The binder covers a surface made mostly of loops on a bacterial deoxyuridine 5'-triphosphate nucleotidohydrolase. A stretch rich in proline and valine forms one part of the site, and a segment carrying arginines and an aspartate forms another, with short strands and part of a helix alongside.

Target sequence: MTEPVTERADQHPSSPAGAAPLVVALRRLDPDLPVPVHAHPGDAGVDLLAREAVVVPPLGRATVPTGIAIALPEGWAAFVHPRSGLAARHGLTVLNAPGTVDAGYRGEVAVVLHNTDATEPVRLARGDRVAQLVVQRVEQVRFAEVDELPGSVRGAGGFGSSGGWTPPPGPVGGAS

The starting design is a 64-residue minibinder with two helices: PEFEDIDDEGKTDEQYEARGARRLLTAAQERLKHSTYLSEKERKDTIKQIKKIKKRMREKGIKF

Computed backbone of the complex, before any changes:
Amino acid sequence: MTEPVTERADQHPSSPAGAAPLVVALRRLDPDLPVPVHAHPGDAGVDLLAREAVVVPPLGRATVPTGIAIALPEGWAAFVHPRSGLAARHGLTVLNAPGTVDAGYRGEVAVVLHNTDATEPVRLARGDRVAQLVVQRVEQVRFAEVDELPGSVRGAGGFGSSGGWTPPPGPVGGAS
Amino acid sequence: PEFEDIDDEGKTDEQYEARGARRLLTAAQERLKHSTYLSEKERKDTIKQIKKIKKRMREKGIKF
């Protein structure tokens, strides 16, 4: 199921005046879960919901399925970040934060939770907000090997330097 | 606020399930209210989803 959810003709998210939003194909693996949305327009992340109830044992971990899969275009990645409230109130974090969803990944987005509390389990219900997903442009990097790095004001010196970094030249194609 | 979504002081399995169901309902309603980019199809599907969630909540005796 790789077709865009929206074979819509008259109202596409990329249509409004000004900058068009990125459209990412999303498949609901659990059709009883709603499609993730930003809580407010302009927020960087969308809330990921627990597909199933889970208990994260003290000092333990659990992999929580989210009921969605996505198809990112080349040059983009999605990152699974912890929610600050879960971390602050319950000591619950995303073990591999930021969990990376690569452009070629078509499996279910899952959240690997870790409970840092030594004694208290954390119970999560189906539908609980367990992480946030942030979609970002990423560069395809090619490394040009050098024997020495370009100089910078910050260099290896800390104190007494002017504190700046001289940016390297633009992409160094052909060095490989 | 996001902190309110993480109260894990549910006492019984019924209270725990109710918390989850209410969060599903809230998420679907927020999609309908706050997303300015929904197509007509997406809007109709979201409305259907809200009805389905409410039906399941009524069947389980969960107030909303």

The binder's N-terminal loop rests against target L86 and H90. Helix 1 runs from target R123 and D128 across to V35 and V37, and helix 2 meets the target loop from P31 to P34. All structures and binding effects here are predicted by computation, and none is measured in a laboratory. Each variant is compared with the working design, the best so far, which at first is the starting design.

## Design 1: D8N

With D8N introduced, the predicted affinity of the binder for the target holds steady. In the N-terminal loop, the aspartate only grazes target P121 and R123, and the asparagine is just as loosely placed near H90, V122 and R123. The charge seems to matter little here, and the swap is not kept.

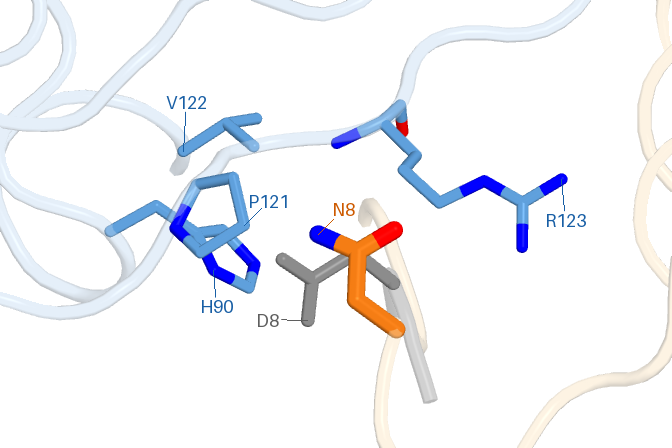
D8N near target H90, P121, V122 and R123, with the old side chain gray, the new one orange and target residues blue. Dashes in these pictures mark polar contacts in a single prediction; only those that persist from model to model count as bonds in the text.

## Design 2: K52H

Summary for K52H: a large predicted setback. The lysine on helix 2 forms a salt bridge with target D32, whereas the histidine variant cannot be placed on the target with confidence. Histidine is shorter and mostly uncharged, so it probably cannot sustain that pairing. The working design keeps K52.

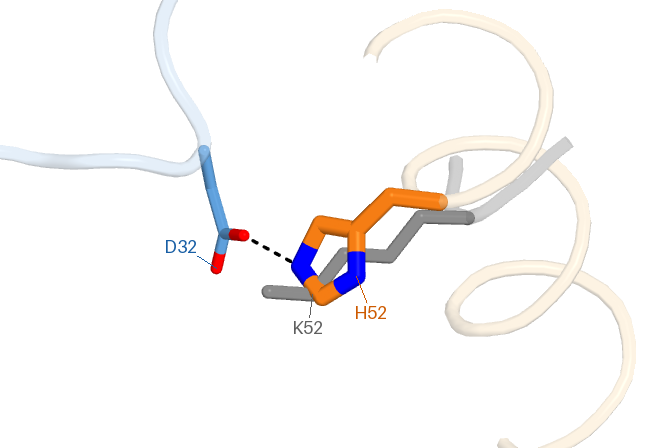
K52H beside target D32.

## Design 3: H34N

Swapping in H34N is expected to leave binding about as strong as before. The histidine, late in helix 1, brushes target A39 and P41, and the asparagine brushes H38 and P41. Little contact is at stake either way, and the working design stays as it is.

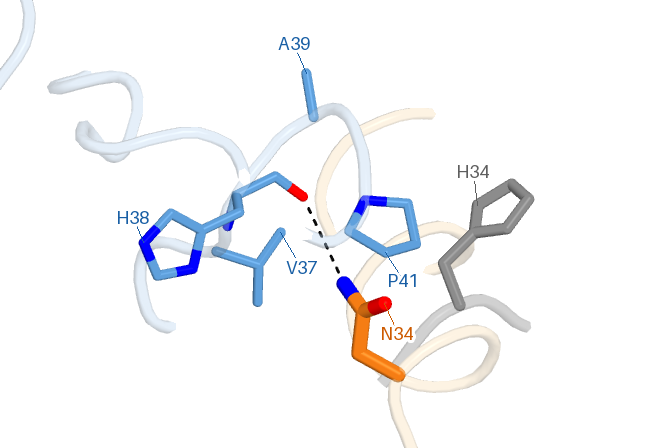
H34N with target V37, H38, A39 and P41.

## Design 4: R23V and Q49K

With R23V and Q49K introduced, predicted affinity falls sharply. Binder R23 on helix 1 lies against target D128 and forms a salt bridge with it. Binder Q49 on helix 2 hydrogen-bonds to the backbone of target P31 and L33 and rests on P34. The variant has no reliable bound structure, and either swap could be responsible. Both are dropped.

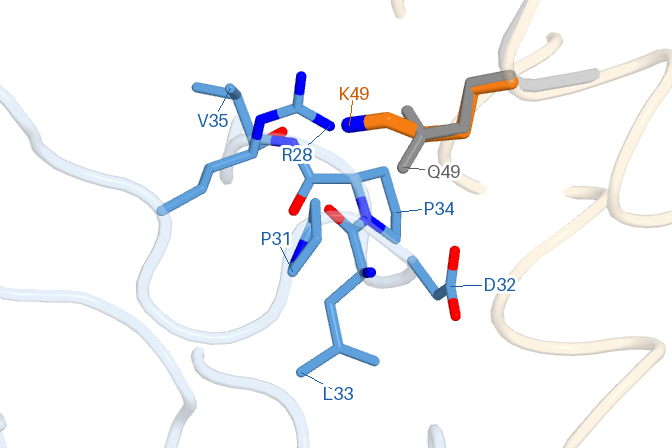
Q49K, with the variant laid onto the earlier pose, near target R28 and P31 through V35.

## Design 5: D8N and H34N

Summary for D8N with H34N: a neutral change in predicted binding. Binder N8 now hydrogen-bonds to the backbone of target P121 and R123 and sits against V122 and R123, while binder N34 only skims target H38. Elsewhere, binder Q49 gains a bond to the target D32 backbone, but binder R23 stops packing against target D128 and binder R31 approaches the like charge of target R28. These shifts may cancel, and neither swap is kept.

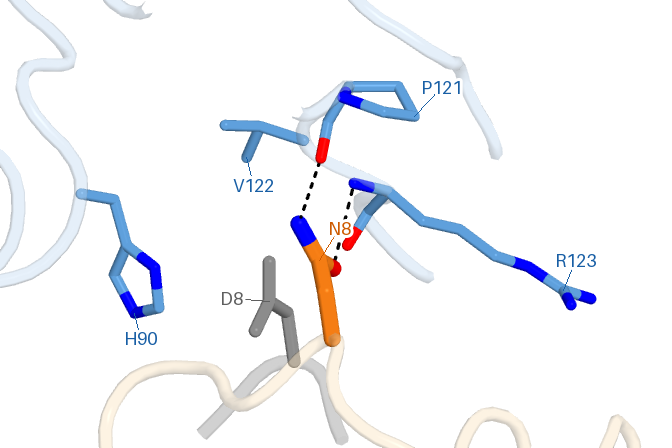
D8N alongside target H90 and P121 through R123.

## Design 6: Q49I

Swapping in Q49I is predicted to make a much weaker binder. An isoleucine side chain cannot reproduce the glutamine's hydrogen bonds to the backbone of target P31 and L33, and no dependable pose emerges. This suggests that the exposed backbone of the target loop needs a polar partner. The binder keeps Q49.

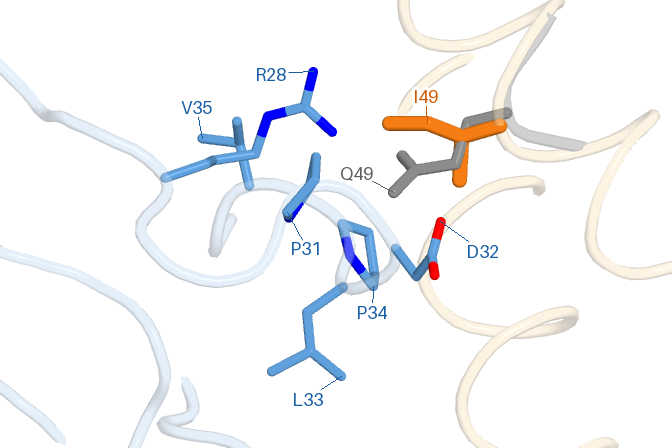
Q49I, with the variant superimposed on the earlier pose, beside target R28 and P31 through V35.

## Design 7: R31K

With R31K introduced, computed affinity drops steeply. The arginine on helix 1 lies across target V35 and V37, while the lysine variant has no trustworthy placement. Both residues are positive, so arginine's reach and broad, flat end probably matter more than charge alone. The swap is discarded.

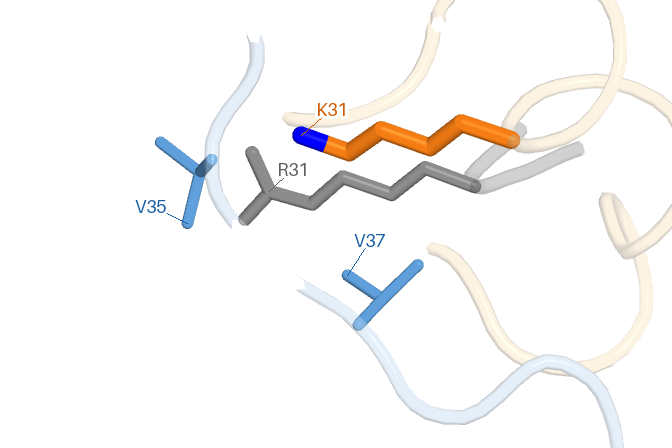
R31K next to target V35 and V37.

## Design 8: I53Y

Summary for I53Y: a large predicted improvement. The isoleucine on helix 2 has no steady contact with the target, but tyrosine reaches target D32, packs against it and hydrogen-bonds to its backbone. This added hold plausibly explains the gain.

Meanwhile, binder Q49 loses its bond to the target L33 backbone. Binder R23 gives up its packing and salt bridge with target D128 and settles against target R129. I53Y enters the working design.

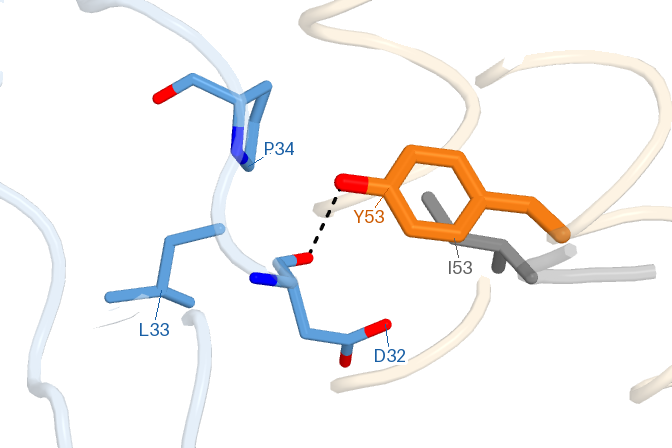
I53Y with target D32, L33 and P34.

## Design 9: G20H and R23D

Swapping in G20H and R23D is expected to weaken binding greatly. On helix 1, G20 lightly touches target A125, R126 and G127, and R23 lies against target G127 and R129. The variant yields no convincing pose. Histidine may crowd the target loop, or aspartate may be repelled by target D128, but this pair cannot separate the two. Neither swap is carried forward.

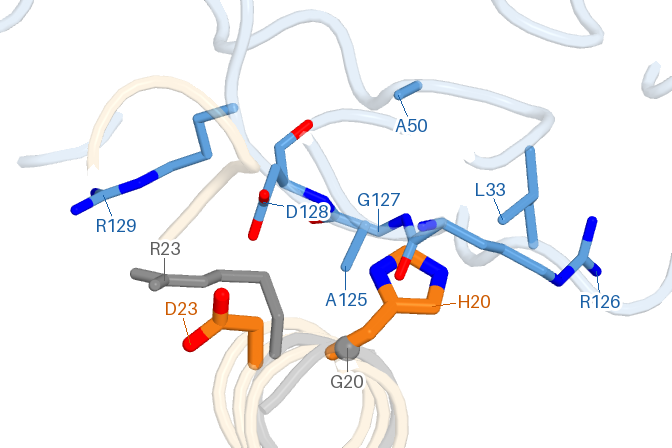
R23D and G20H, with the variant laid onto the earlier pose, near target L33 and A125 through R129.

## Design 10: R23N

With R23N introduced, predicted affinity rises. The arginine holds a positive charge close to target R129, whereas the smaller, neutral asparagine only brushes target G127 and D128. Binder F3 now packs against target R129, and binder I6 against target L124. Relief of charge repulsion and a better seated N-terminal loop are likely reasons for the gain. R23N joins I53Y in the working design.

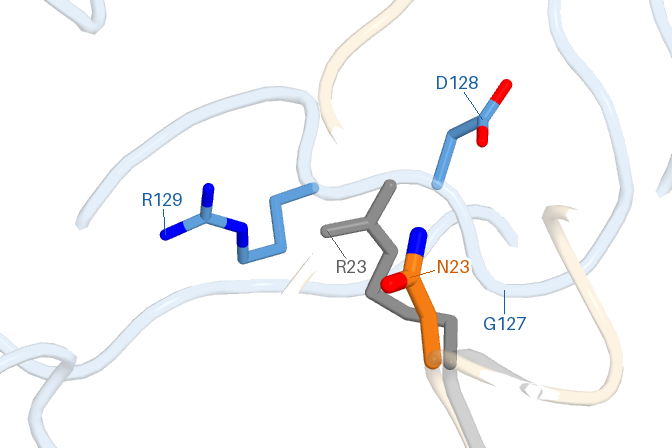
R23N beside target G127, D128 and R129.

## Design 11: Y16N and Y53F

Summary for Y16N with Y53F: no clear change in modelled binding. On helix 1, the tyrosine's packing against target R123 gives way to faint contact with R123 and A125. Binder F53 lacks the hydrogen bond to target D32, but its ring lies against D32 and P34.

Binder Q49 trades its bond to target R28 for packing against P34, binder D13 loses its salt bridge to target R123, and binder I6 stops packing against target H90. The contacts do not readily explain why these losses cost so little. Both tyrosines stay.

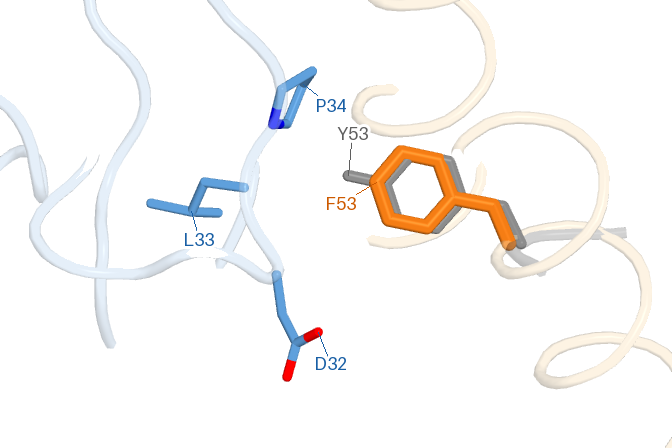
Y53F near target D32, L33 and P34.

## Design 12: D8W and Y16I

Swapping in D8W and Y16I is predicted to give an equally good binder. Where the aspartate hardly meets target R123, tryptophan lies against L86, V122, L124, D128 and V130 and hydrogen-bonds to the R129 backbone. Binder I16 retains contact with target R123 and adds A125. However, binder D5 loses its salt bridges to target R89 and R129, and binder I6 its packing against target H90, which may offset the gains. The working design is unchanged.

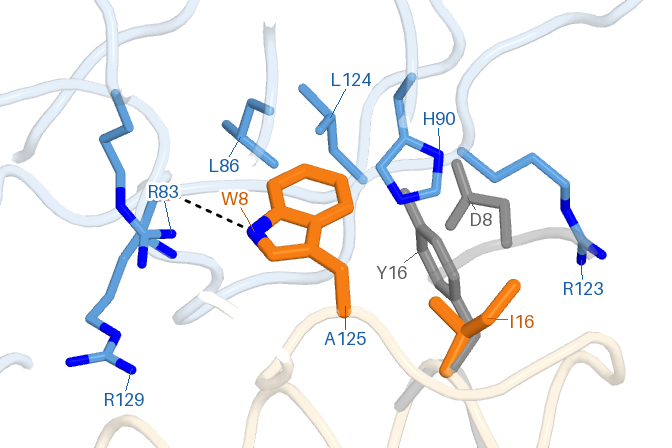
D8W and Y16I, with the old binder laid onto the new pose, among target L86, H90, R123, L124, A125 and R129.

## Design 13: R31Q

With R31Q introduced, modelled affinity falls. Glutamine rests on target V35 and V37 just as arginine does, so the contacts alone do not account for the loss. The shorter side chain may cover the valines less fully. The binder retains R31.

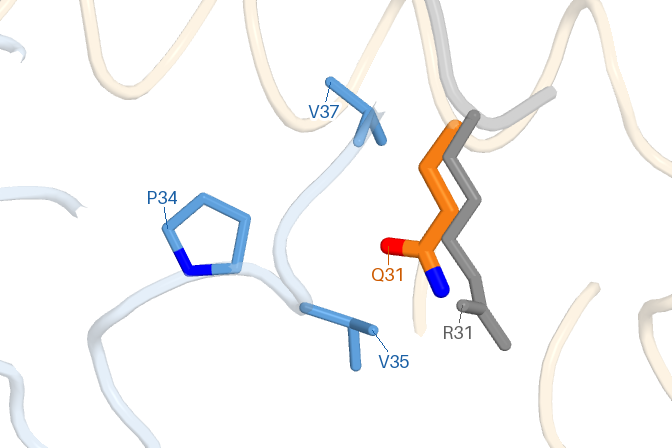
R31Q with target P34, V35 and V37.

## Design 14: R31W and Q49V

Summary for R31W with Q49V: a major setback in predicted binding. Tryptophan extends the contact with target V35 and V37 to P34 and P36 and hydrogen-bonds to the V37 backbone, and binder N23 gains a bond to target D128. Valine, though, loses the glutamine's hydrogen bonds to target R28 and the P31 backbone and scarcely reaches either. A penalty at position 49 would agree with Q49I, but the tryptophan may also contribute. Both swaps are dropped.

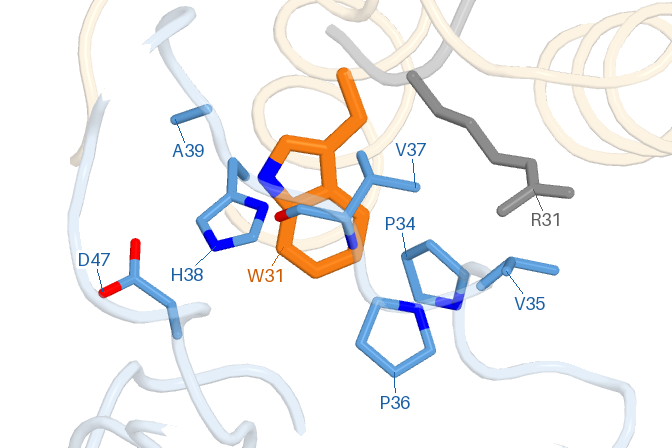
R31W beside target P34 through A39 and D47.

## Design 15: Y53K

Swapping in Y53K is expected to leave a far weaker binder. Lysine still hydrogen-bonds to the target D32 backbone, but the ring's packing is gone. Binder Q49 also loses its bonds to target R28 and P31, and binder H34 its packing against target P41. Since phenylalanine is tolerated in design 11, the ring appears to matter more than the hydrogen bond. The working design keeps Y53.

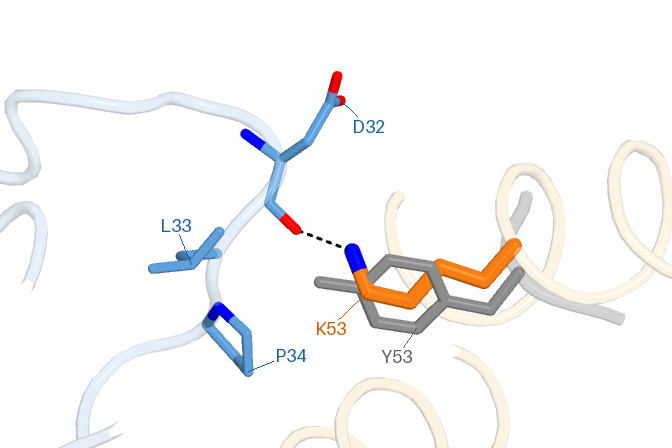
Y53K alongside target D32, L33 and P34.

## Design 16: D8N

With D8N introduced into the current working design, computed affinity is essentially level. Asparagine packs against target R123, which the aspartate only grazes, but the closer contact brings no evident benefit. The swap is not adopted.

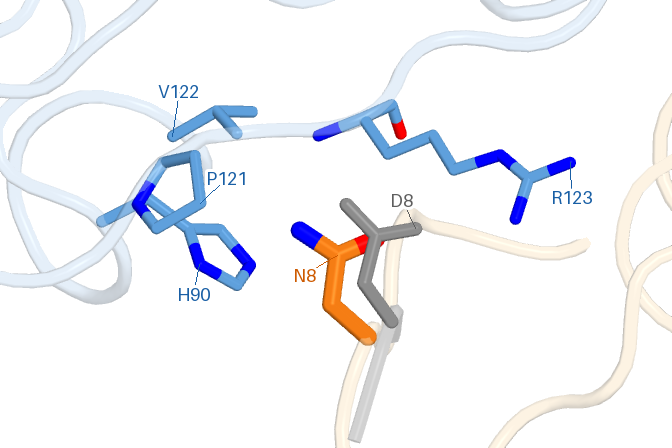
D8N with target H90, P121, V122 and R123.

## Design 17: G20Y

Summary for G20Y: a severe predicted setback. The glycine sits where helix 1 passes target A125, R126 and G127, and the tyrosine variant cannot be positioned reliably. There is probably no room for a ring, a reading that also fits the variant containing G20H. The binder keeps G20.

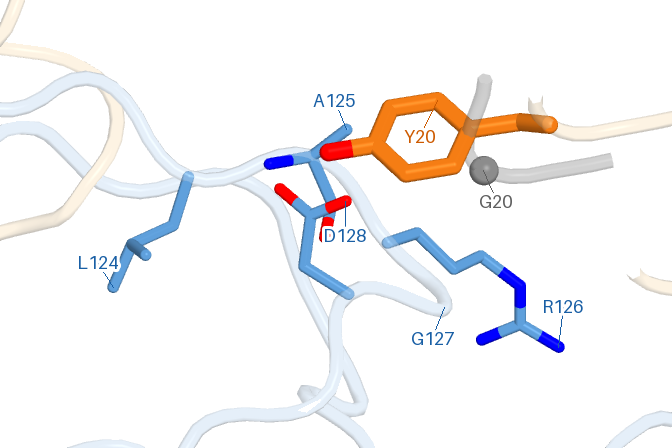
G20Y, with the variant superimposed on the earlier pose, near target L124 through D128.

## Design 18: Y16I and E30I

Swapping in Y16I and E30I is predicted to make a stronger binder. On helix 1, I16 packs against target A125 as well as R123, and I30 rests on target V37, which the glutamate barely reaches. The backbones of binder D8 and K11 gain hydrogen bonds to target R123, while binder L24 loses its packing against target L33.

A nonpolar partner should suit target V37 better than a carboxylate does. Still, neither swap is tested alone, so the credit belongs to the pair. Both are kept.

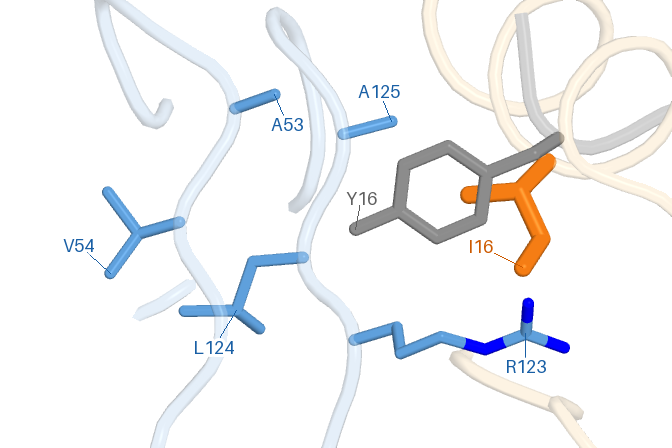
Y16I with target A53, V54, R123, L124 and A125.

## The final design

Design 18 ranks best overall. It carries Y16I, R23N, E30I and I53Y, has a confidently modelled interface, and is predicted to bind far better than the starting design.

Final sequence: PEFEDIDDEGKTDEQIEARGARNLLTAAQIRLKHSTYLSEKERKDTIKQIKKYKKRMREKGIKF

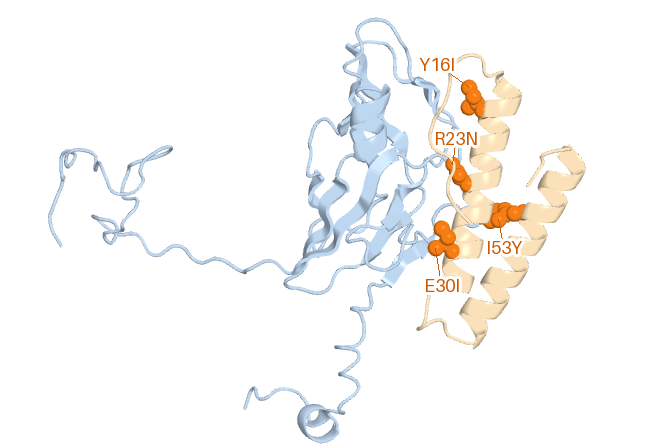
The whole final complex, with the target pale blue, the binder pale orange and the side chains that differ from the start as orange spheres.

## What this target wants

Around target D32, the predictions favor a mix of polar and aromatic side chains on helix 2. Binder Q49 hydrogen-bonds to the target backbone and R28, binder K52 supplies a salt bridge, and a ring at position 53 packs against the loop. Binder R56 also pairs with target D32, though no swap tests it.

Along helix 1, they favor arginine at 31 over the target valines, glycine at 20, a neutral asparagine at 23 near target R129, and isoleucines at 16 and 30 taken together. Binder F3 and I6 add packing, and binder D5, D13 and R19 add salt bridges, all likewise untested. Binder positions 8 and 34 tolerate the swaps tried without a predicted gain.

The predictions argue against a bulky residue at binder position 20, lysine or glutamine at 31, a branched nonpolar residue at 49, histidine at 52, and loss of the ring at 53.